# Shaping a minibinder for a DUF4296 protein

The target is a DUF4296 domain-containing protein from Catalinimonas alkaloidigena. Its binding site is mostly helical, mixing hydrophobic and aromatic side chains with charged and polar ones.

Target sequence: MWLGSCTPETDIQSGVPPEGLIDQQTMVDILIDIHLAEARANQLNIPPDSAAWYYRYQQEQILQDYGLDSARFRESYNYYLQNVPLIDEIYGALVDSLSAREARNQAVQRVPSLDSIRNAK

The starting minibinder has 77 residues and meets the site mainly through its second and third helices.

Starting sequence: QESENDSPEEVAAKVAALEAALEEAEKEPGVLSEVQRTFVRSIIRRGKRGKAGAAVIEAAEKMVEELIRKHEALVNQ

Structure prediction before any mutation:
Amino acid sequence: MWLGSCTPETDIQSGVPPEGLIDQQTMVDILIDIHLAEARANQLNIPPDSAAWYYRYQQEQILQDYGLDSARFRESYNYYLQNVPLIDEIYGALVDSLSAREARNQAVQRVPSLDSIRNAK
Amino acid sequence: QESENDSPEEVAAKVAALEAALEEAEKEPGVLSEVQRTFVRSIIRRGKRGKAGAAVIEAAEKMVEELIRKHEALVNQ
Repeated sequence: MWLGSCTPETDIQSGVPPEGLIDQQTMVDILIDIHLAEARANQLNIPPDSAAWYYRYQQEQILQDYGLDSARFRESYNYYLQNVPLIDEIYGALVDSLSAREARNQAVQRVPSLDSIRNAK
Repeated sequence: QESENDSPEEVAAKVAALEAALEEAEKEPGVLSEVQRTFVRSIIRRGKRGKAGAAVIEAAEKMVEELIRKHEALVNQ
């Protein structure tokens, strides 16, 4: 059995976020922008050899608008990915935002008493 | 008209369909981005907890199926 303060238990920082962690609300906003940019890009017929570069370029442009670089985003995203409750809260907020936009579009059409999507919320 | 059938049974069936679509998409690299894959997995988990409606789950399935078809068409051209 290992003895000493360099055991994994004392150096494990699971549950301690990295110092430059992007906060959850900002992460939601970034991921909404990435999701929408990827959906738009998917309407293009980008050759497979170019598609990976195009998606990375789009993501880099989005991050620049938030004053962030890819390293800080990757560290923050990986932290959230390893914490299922946190990543689910983030994507839950993203899904709720997208659902609210869809419900607004359907309200323009015709809503007798209640739109079923709005009821499900 | 939709969501009148947002029974637990309908939601479970649509979650299973989305899971199957995700499994198919993951057989080849490049069908889903990391963000898209995480989005789909989050919807699956929310659907299993009763936190996502049938319409949202079905929309995610249609997105995955379209991405599979588009990827196959582009690779085969």

All structures and binding outcomes here are computed, not measured. Each variant changes the incumbent, the best binder so far, and is compared with it.

## Arg45Met and Ala55Glu

What's the verdict on Arg45Met with Ala55Glu?

Prediction: Very unfavourable, with much weaker binding.

No reliable pose emerges. On helix 2, Arg45 lies against target Val84 and forms a salt bridge with target Asp88, which methionine cannot do. Ala55, on helix 3, has no lasting target contact. The lost charge is a plausible cause, but the changes aren't separated. Both are dropped.

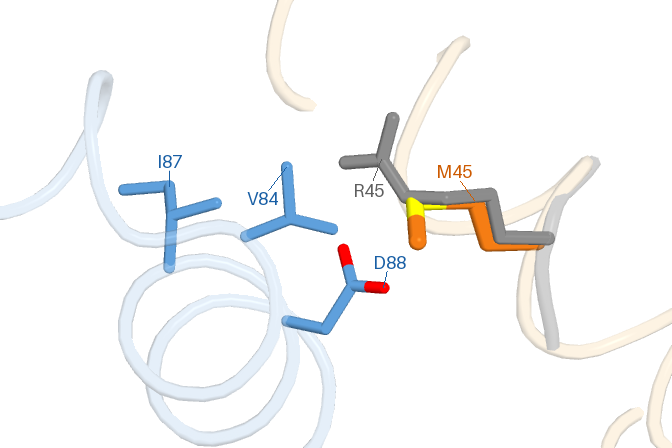
Arg45Met overlaid on the incumbent's pose near target Val84 and Asp88, with the old side chain gray, the new one orange and target residues blue. These views use one predicted model apiece and draw its polar contacts as dashes; the discussion ignores those that don't recur across predictions.

## Val35Pro and Leu74Ile

With Val35Pro and Leu74Ile, is binding tightened or loosened?

Prediction: Greatly loosened, by the look of it.

Again the pose is uncertain. Val35, on helix 2, touches target Leu31 and Ile34, and its backbone hydrogen-bonds to target Tyr91. Leu74, on helix 3, meets target Pro48. Proline lacks a backbone NH and can distort helices, making it the likelier culprit. The incumbent stays.

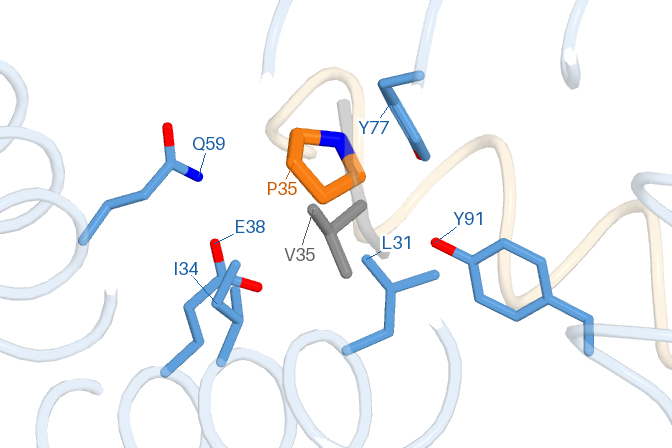
Val35Pro overlaid on the incumbent's pose near target Leu31, Ile34 and Tyr91.

## Arg45His

Might Arg45His be expected to bind more poorly?

Prediction: Yes, poorer binding is expected.

Shorter and mostly uncharged, histidine only grazes target Asp88, losing the salt bridge and the contact with target Val84. Binder Val35 also loses its hydrogen bond, and binder Thr38 some packing. Arginine's reach and charge seem to matter, and it stays.

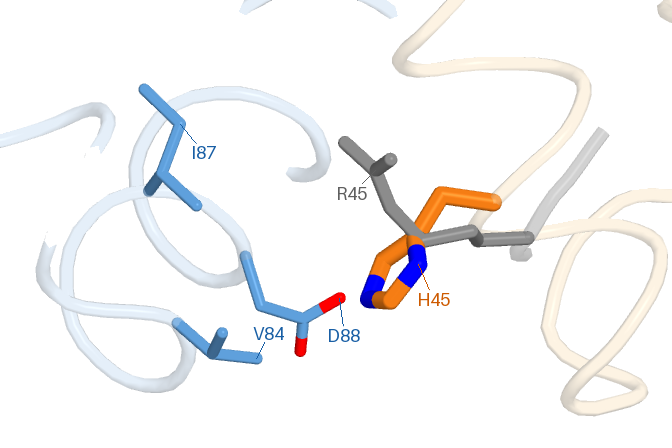
Arg45His beside target Val84, Ile87 and Asp88.

## Phe39Tyr

Does Phe39Tyr improve affinity?

Prediction: Yes, affinity improves.

This helix 2 ring keeps its contacts with target His35, Tyr91, Leu94 and Val95 but leaves target Leu98, while binder Thr38 leaves target Leu81. The added hydroxyl shows no hydrogen bond, so the contacts don't explain the gain. Tyr39 joins the incumbent.

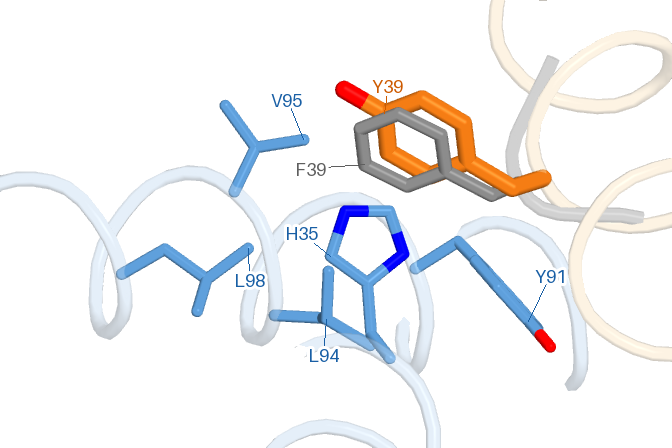
Phe39Tyr among target His35, Tyr91, Leu94, Val95 and Leu98.

## Val56Asp

Could Val56Asp cost the binder some grip?

Prediction: No, the grip tightens greatly.

On helix 3, valine only brushes target Val95. Aspartate settles against it and hydrogen-bonds to target Ser99. A short polar side chain apparently engages a hydroxyl that valine cannot. Asp56 is carried forward.

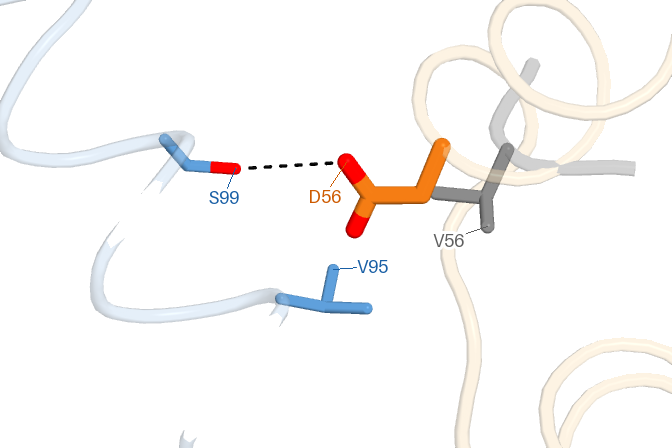
Val56Asp beside target Val95 and Ser99.

## Val35Phe and Met63Glu

What's the verdict on Val35Phe with Met63Glu?

Prediction: Favourable, with improved binding.

Phe35 gives up the backbone hydrogen bond to target Tyr91, but keeps target Leu31 and Ile34 and reaches target Gln59, Phe73 and Tyr77, apparently filling an aromatic-lined space. On helix 3, Glu63 hydrogen-bonds to target His35, which methionine only skims. Binder Leu74 also gains target Asn45. Either change could be responsible, and both are kept.

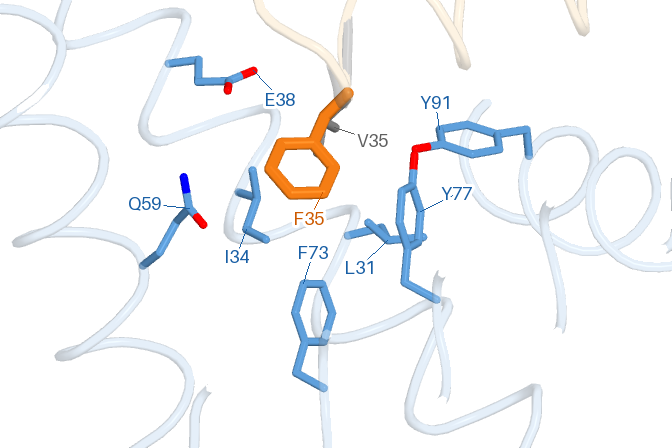
Val35Phe among target Leu31, Ile34, Gln59, Phe73 and Tyr77.

## Ser42Lys

With Ser42Lys, is binding tightened or loosened?

Prediction: Sharply loosened, it seems.

In the incumbent, Ser42 on helix 2 hydrogen-bonds to target Asp88 and nestles against target Tyr91. With lysine, no dependable pose forms. Its charge might suit the aspartate, but it is probably too long for this spot. Serine stays.

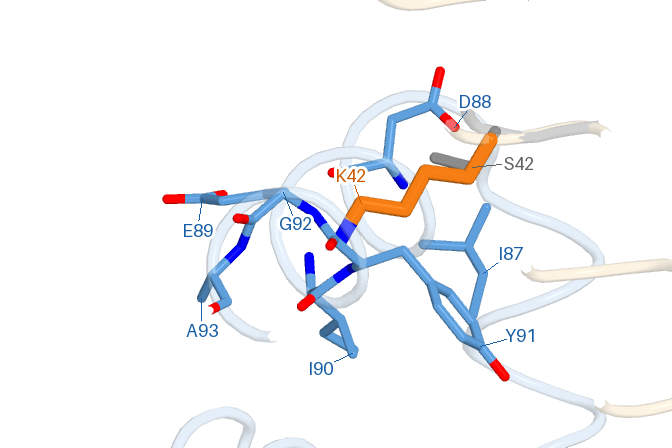
Ser42Lys overlaid on the incumbent's pose near target Asp88, Tyr91 and Gly92.

## Ser42Thr

Might Ser42Thr bind more poorly?

Prediction: Yes, it should bind less well.

Threonine touches target Asp88 and Tyr91 but loses serine's hydrogen bond. Binder Arg46 shifts from target Asp88 to Gly92, and binder Lys70 loses a hydrogen bond to target Asn45. Even an extra methyl group appears to crowd this position, so the incumbent holds.

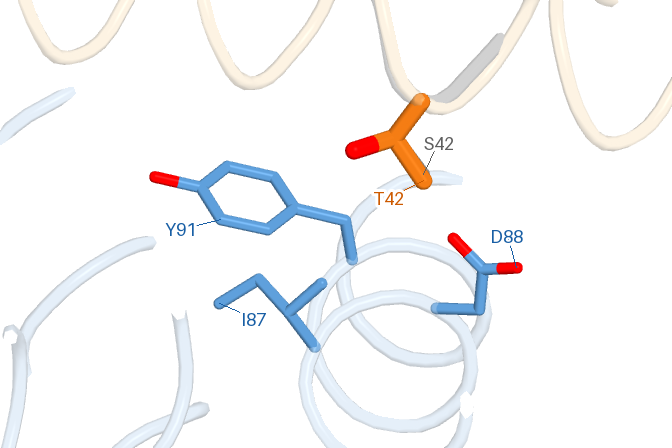
Ser42Thr beside target Ile87, Asp88 and Tyr91.

## Val11Ile

Does Val11Ile improve affinity?

Prediction: No, affinity is about steady.

Position 11 sits on helix 1, where neither side chain makes lasting contact with the target. This conservative change is not adopted.

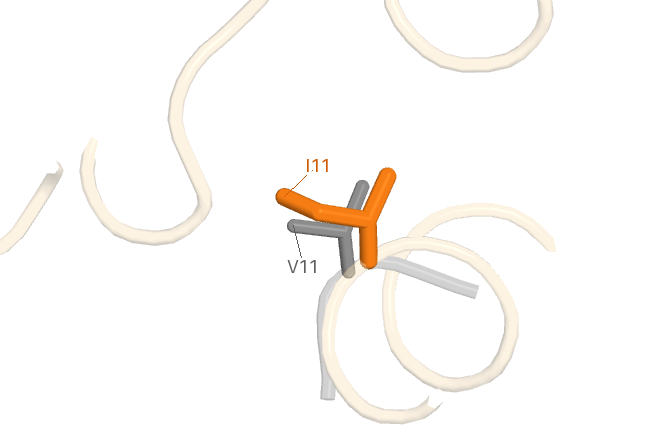
Val11Ile, with no target residue close enough to draw.

## Asp56Asn

Could Asp56Asn cost some grip?

Prediction: No, the grip stays much as before.

Asparagine preserves the contact with target Val95 and the hydrogen bond to target Ser99, while removing a negative charge near target Asp96. Shape and hydrogen bonding therefore seem more important here than charge. Asp56 remains.

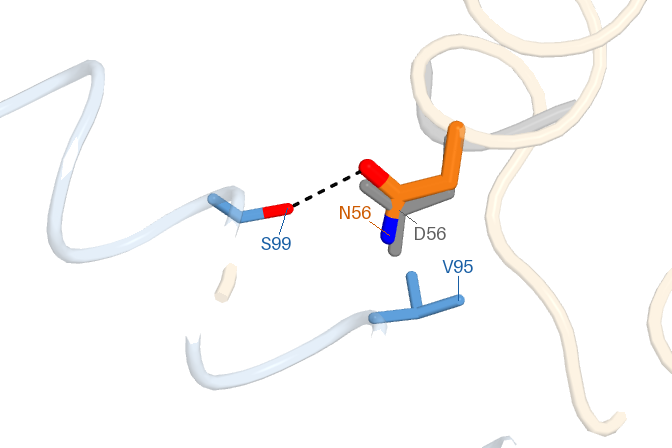
Asp56Asn beside target Val95 and Ser99.

## Tyr39Asp and Glu66Gln

What's the verdict on Tyr39Asp with Glu66Gln?

Prediction: Strongly unfavourable, with far weaker binding.

The binder adopts a different pose. Asp39 abandons the ring's contacts with target His35, Tyr91, Leu94 and Val95, forming salt bridges with target Arg101 and Arg104 instead. On helix 3, Gln66 loses glutamate's faint contact with target Asn42. Replacing a ring with a charge on a largely hydrophobic patch is the likelier cause. Neither change is kept.

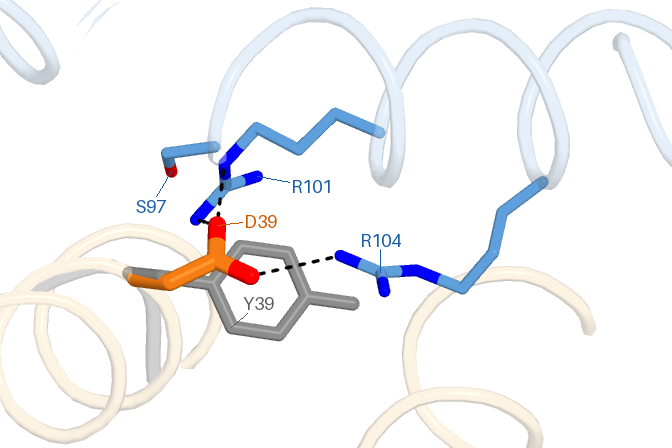
Tyr39Asp near target Ser97, Arg101 and Arg104, with the old binder overlaid on the new pose.

## Glu28Lys and Glu63Tyr

With Glu28Lys and Glu63Tyr, is binding tightened or loosened?

Prediction: Seemingly neither.

Loop position 28 has no stable target contact with either charge. Tyr63 trades the hydrogen bond to target His35 for packing against His35 and Ala39, perhaps an even exchange. The incumbent stays.

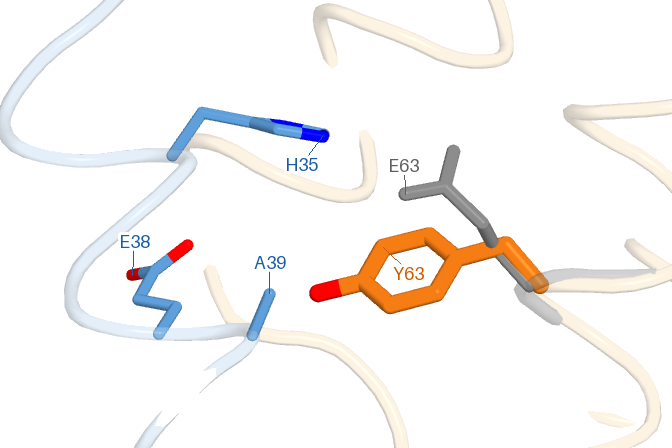
Glu63Tyr beside target His35, Glu38 and Ala39.

## Ile43Glu

Might Ile43Glu bind more poorly?

Prediction: No, binding should be similar.

On helix 2, isoleucine rests against target Val95, which glutamate hardly reaches. Binder Arg46 gains contact with target Gly92. Isoleucine's hydrophobic contact looks dispensable, but with no gain it stays.

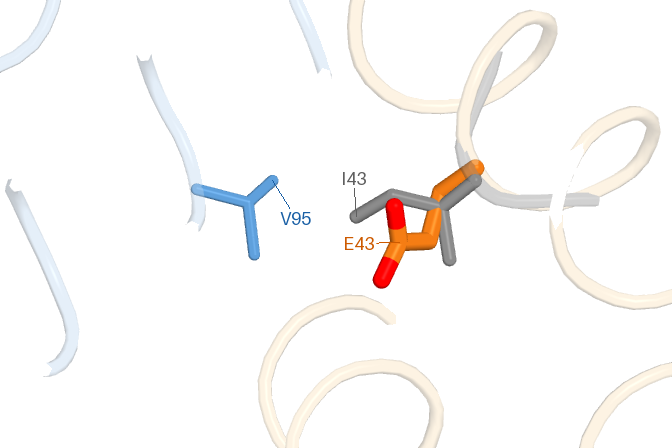
Ile43Glu beside target Val95.

## Leu67Phe

Does Leu67Phe improve affinity?

Prediction: No, affinity holds roughly level.

Both side chains lean on target Asn42 from helix 3, so the larger ring finds no new partner. Binder Gln36 gains a hydrogen bond to target Glu38, and binder Asp56 sits farther from target Asp96, without evident benefit. Leu67 is retained.

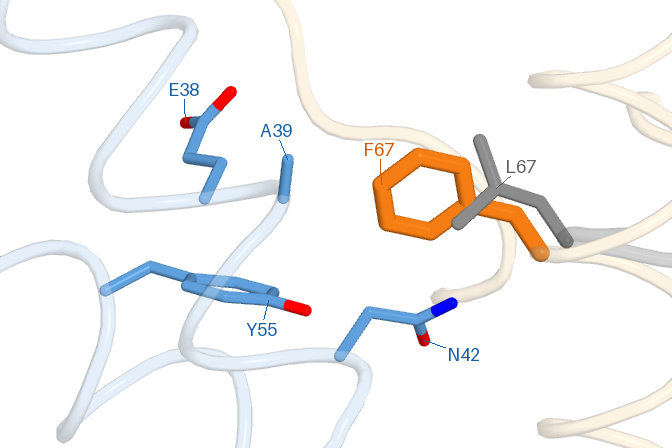
Leu67Phe near target Glu38, Ala39, Asn42 and Tyr55.

## Asp56Gln and Glu63Asp

Could Asp56Gln with Glu63Asp cost some grip?

Prediction: Yes, the grip loosens greatly.

The longer Gln56 loses the hydrogen bond to target Ser99 and scarcely meets target Val95. The shorter Asp63 no longer reaches target His35, and binder Lys70 loses contact with target Asn42. Side-chain length plausibly matters, though either change could be to blame. Both are dropped.

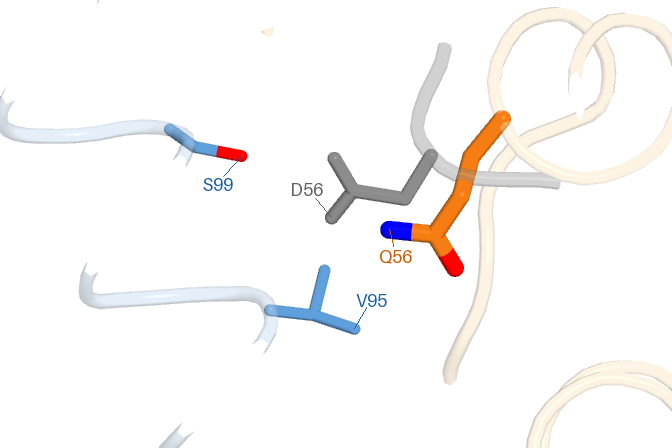
Asp56Gln beside target Val95 and Ser99.

## Thr38Phe and Ser42Trp

What's the verdict on Thr38Phe with Ser42Trp?

Prediction: Very unfavourable, with much weaker binding.

On helix 2, Phe38 touches target Tyr77 and Leu81 but loses threonine's hydrogen bond to Tyr77 and contact with target Tyr91. Trp42 still hydrogen-bonds to target Asp88 and touches Tyr91. However, binder Glu34, Gln36 and Tyr39 lose packing with target Tyr77, Glu38 and His35, respectively. The added bulk may lever the helix away. The incumbent holds.

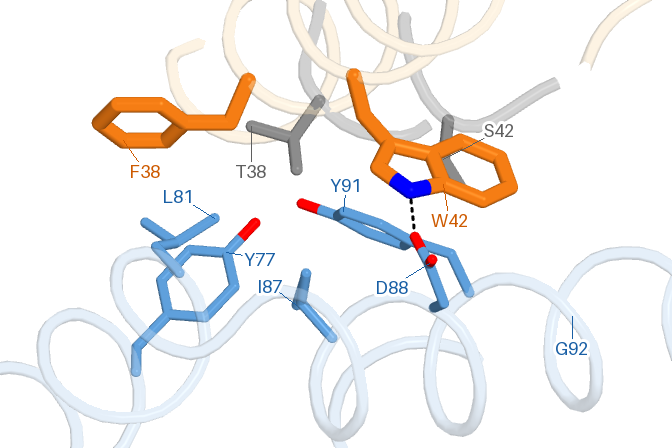
Ser42Trp and Thr38Phe near target Tyr77, Leu81, Asp88 and Tyr91.

## Glu63Met and Leu74Ile

With Glu63Met and Leu74Ile, is binding tightened or loosened?

Prediction: Neither, by the look of it.

Met63 gives up the hydrogen bond to target His35. Ile74 trades packing against target Asn45 and Pro48 for glancing contacts with target Ile46, Pro47 and Pro48, and binder Lys70 loses its hydrogen bond to target Asn45. This tolerance suggests, without isolating either, that Phe35 drove the earlier paired gain and Pro35 the earlier paired loss. Neither change is adopted.

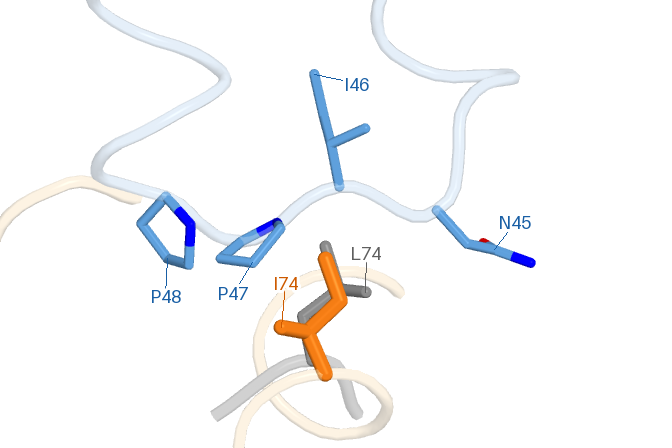
Leu74Ile beside target Asn45, Ile46, Pro47 and Pro48.

## What this target wants

The best design carries Val35Phe, Phe39Tyr, Val56Asp and Met63Glu. It is predicted to bind far better than the start, with a confidently modelled interface.

Best sequence: QESENDSPEEVAAKVAALEAALEEAEKEPGVLSEFQRTYVRSIIRRGKRGKAGAADIEAAEKEVEELIRKHEALVNQ

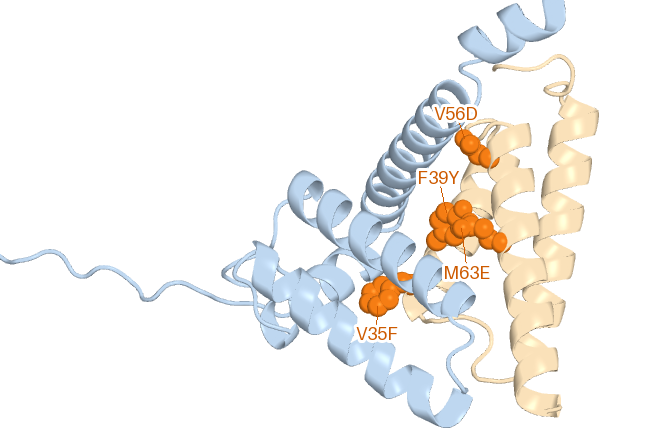
The whole final complex, with the target pale blue, the binder pale orange and side chains that differ from the start as orange spheres.

The predictions favor an interface carried by helix 2. It wants a tyrosine ring at 39 against target His35, Tyr91, Leu94 and Val95, and probably phenylalanine at 35, reaching target Phe73 and Tyr77. Around target Asp88, the preference is for a small serine at 42 and a long, positive arginine at 45. On helix 3, position 56 wants a short hydrogen-bonding side chain, aspartate or asparagine, for target Ser99.

Binder positions 11, 28, 43, 63, 67 and 74 look more forgiving. The predictions argue against enlarging position 42 or removing Arg45. Less certainly, since these came in pairs, they disfavor proline at 35, bulk at 38, aspartate at 39, and glutamine at 56 combined with aspartate at 63.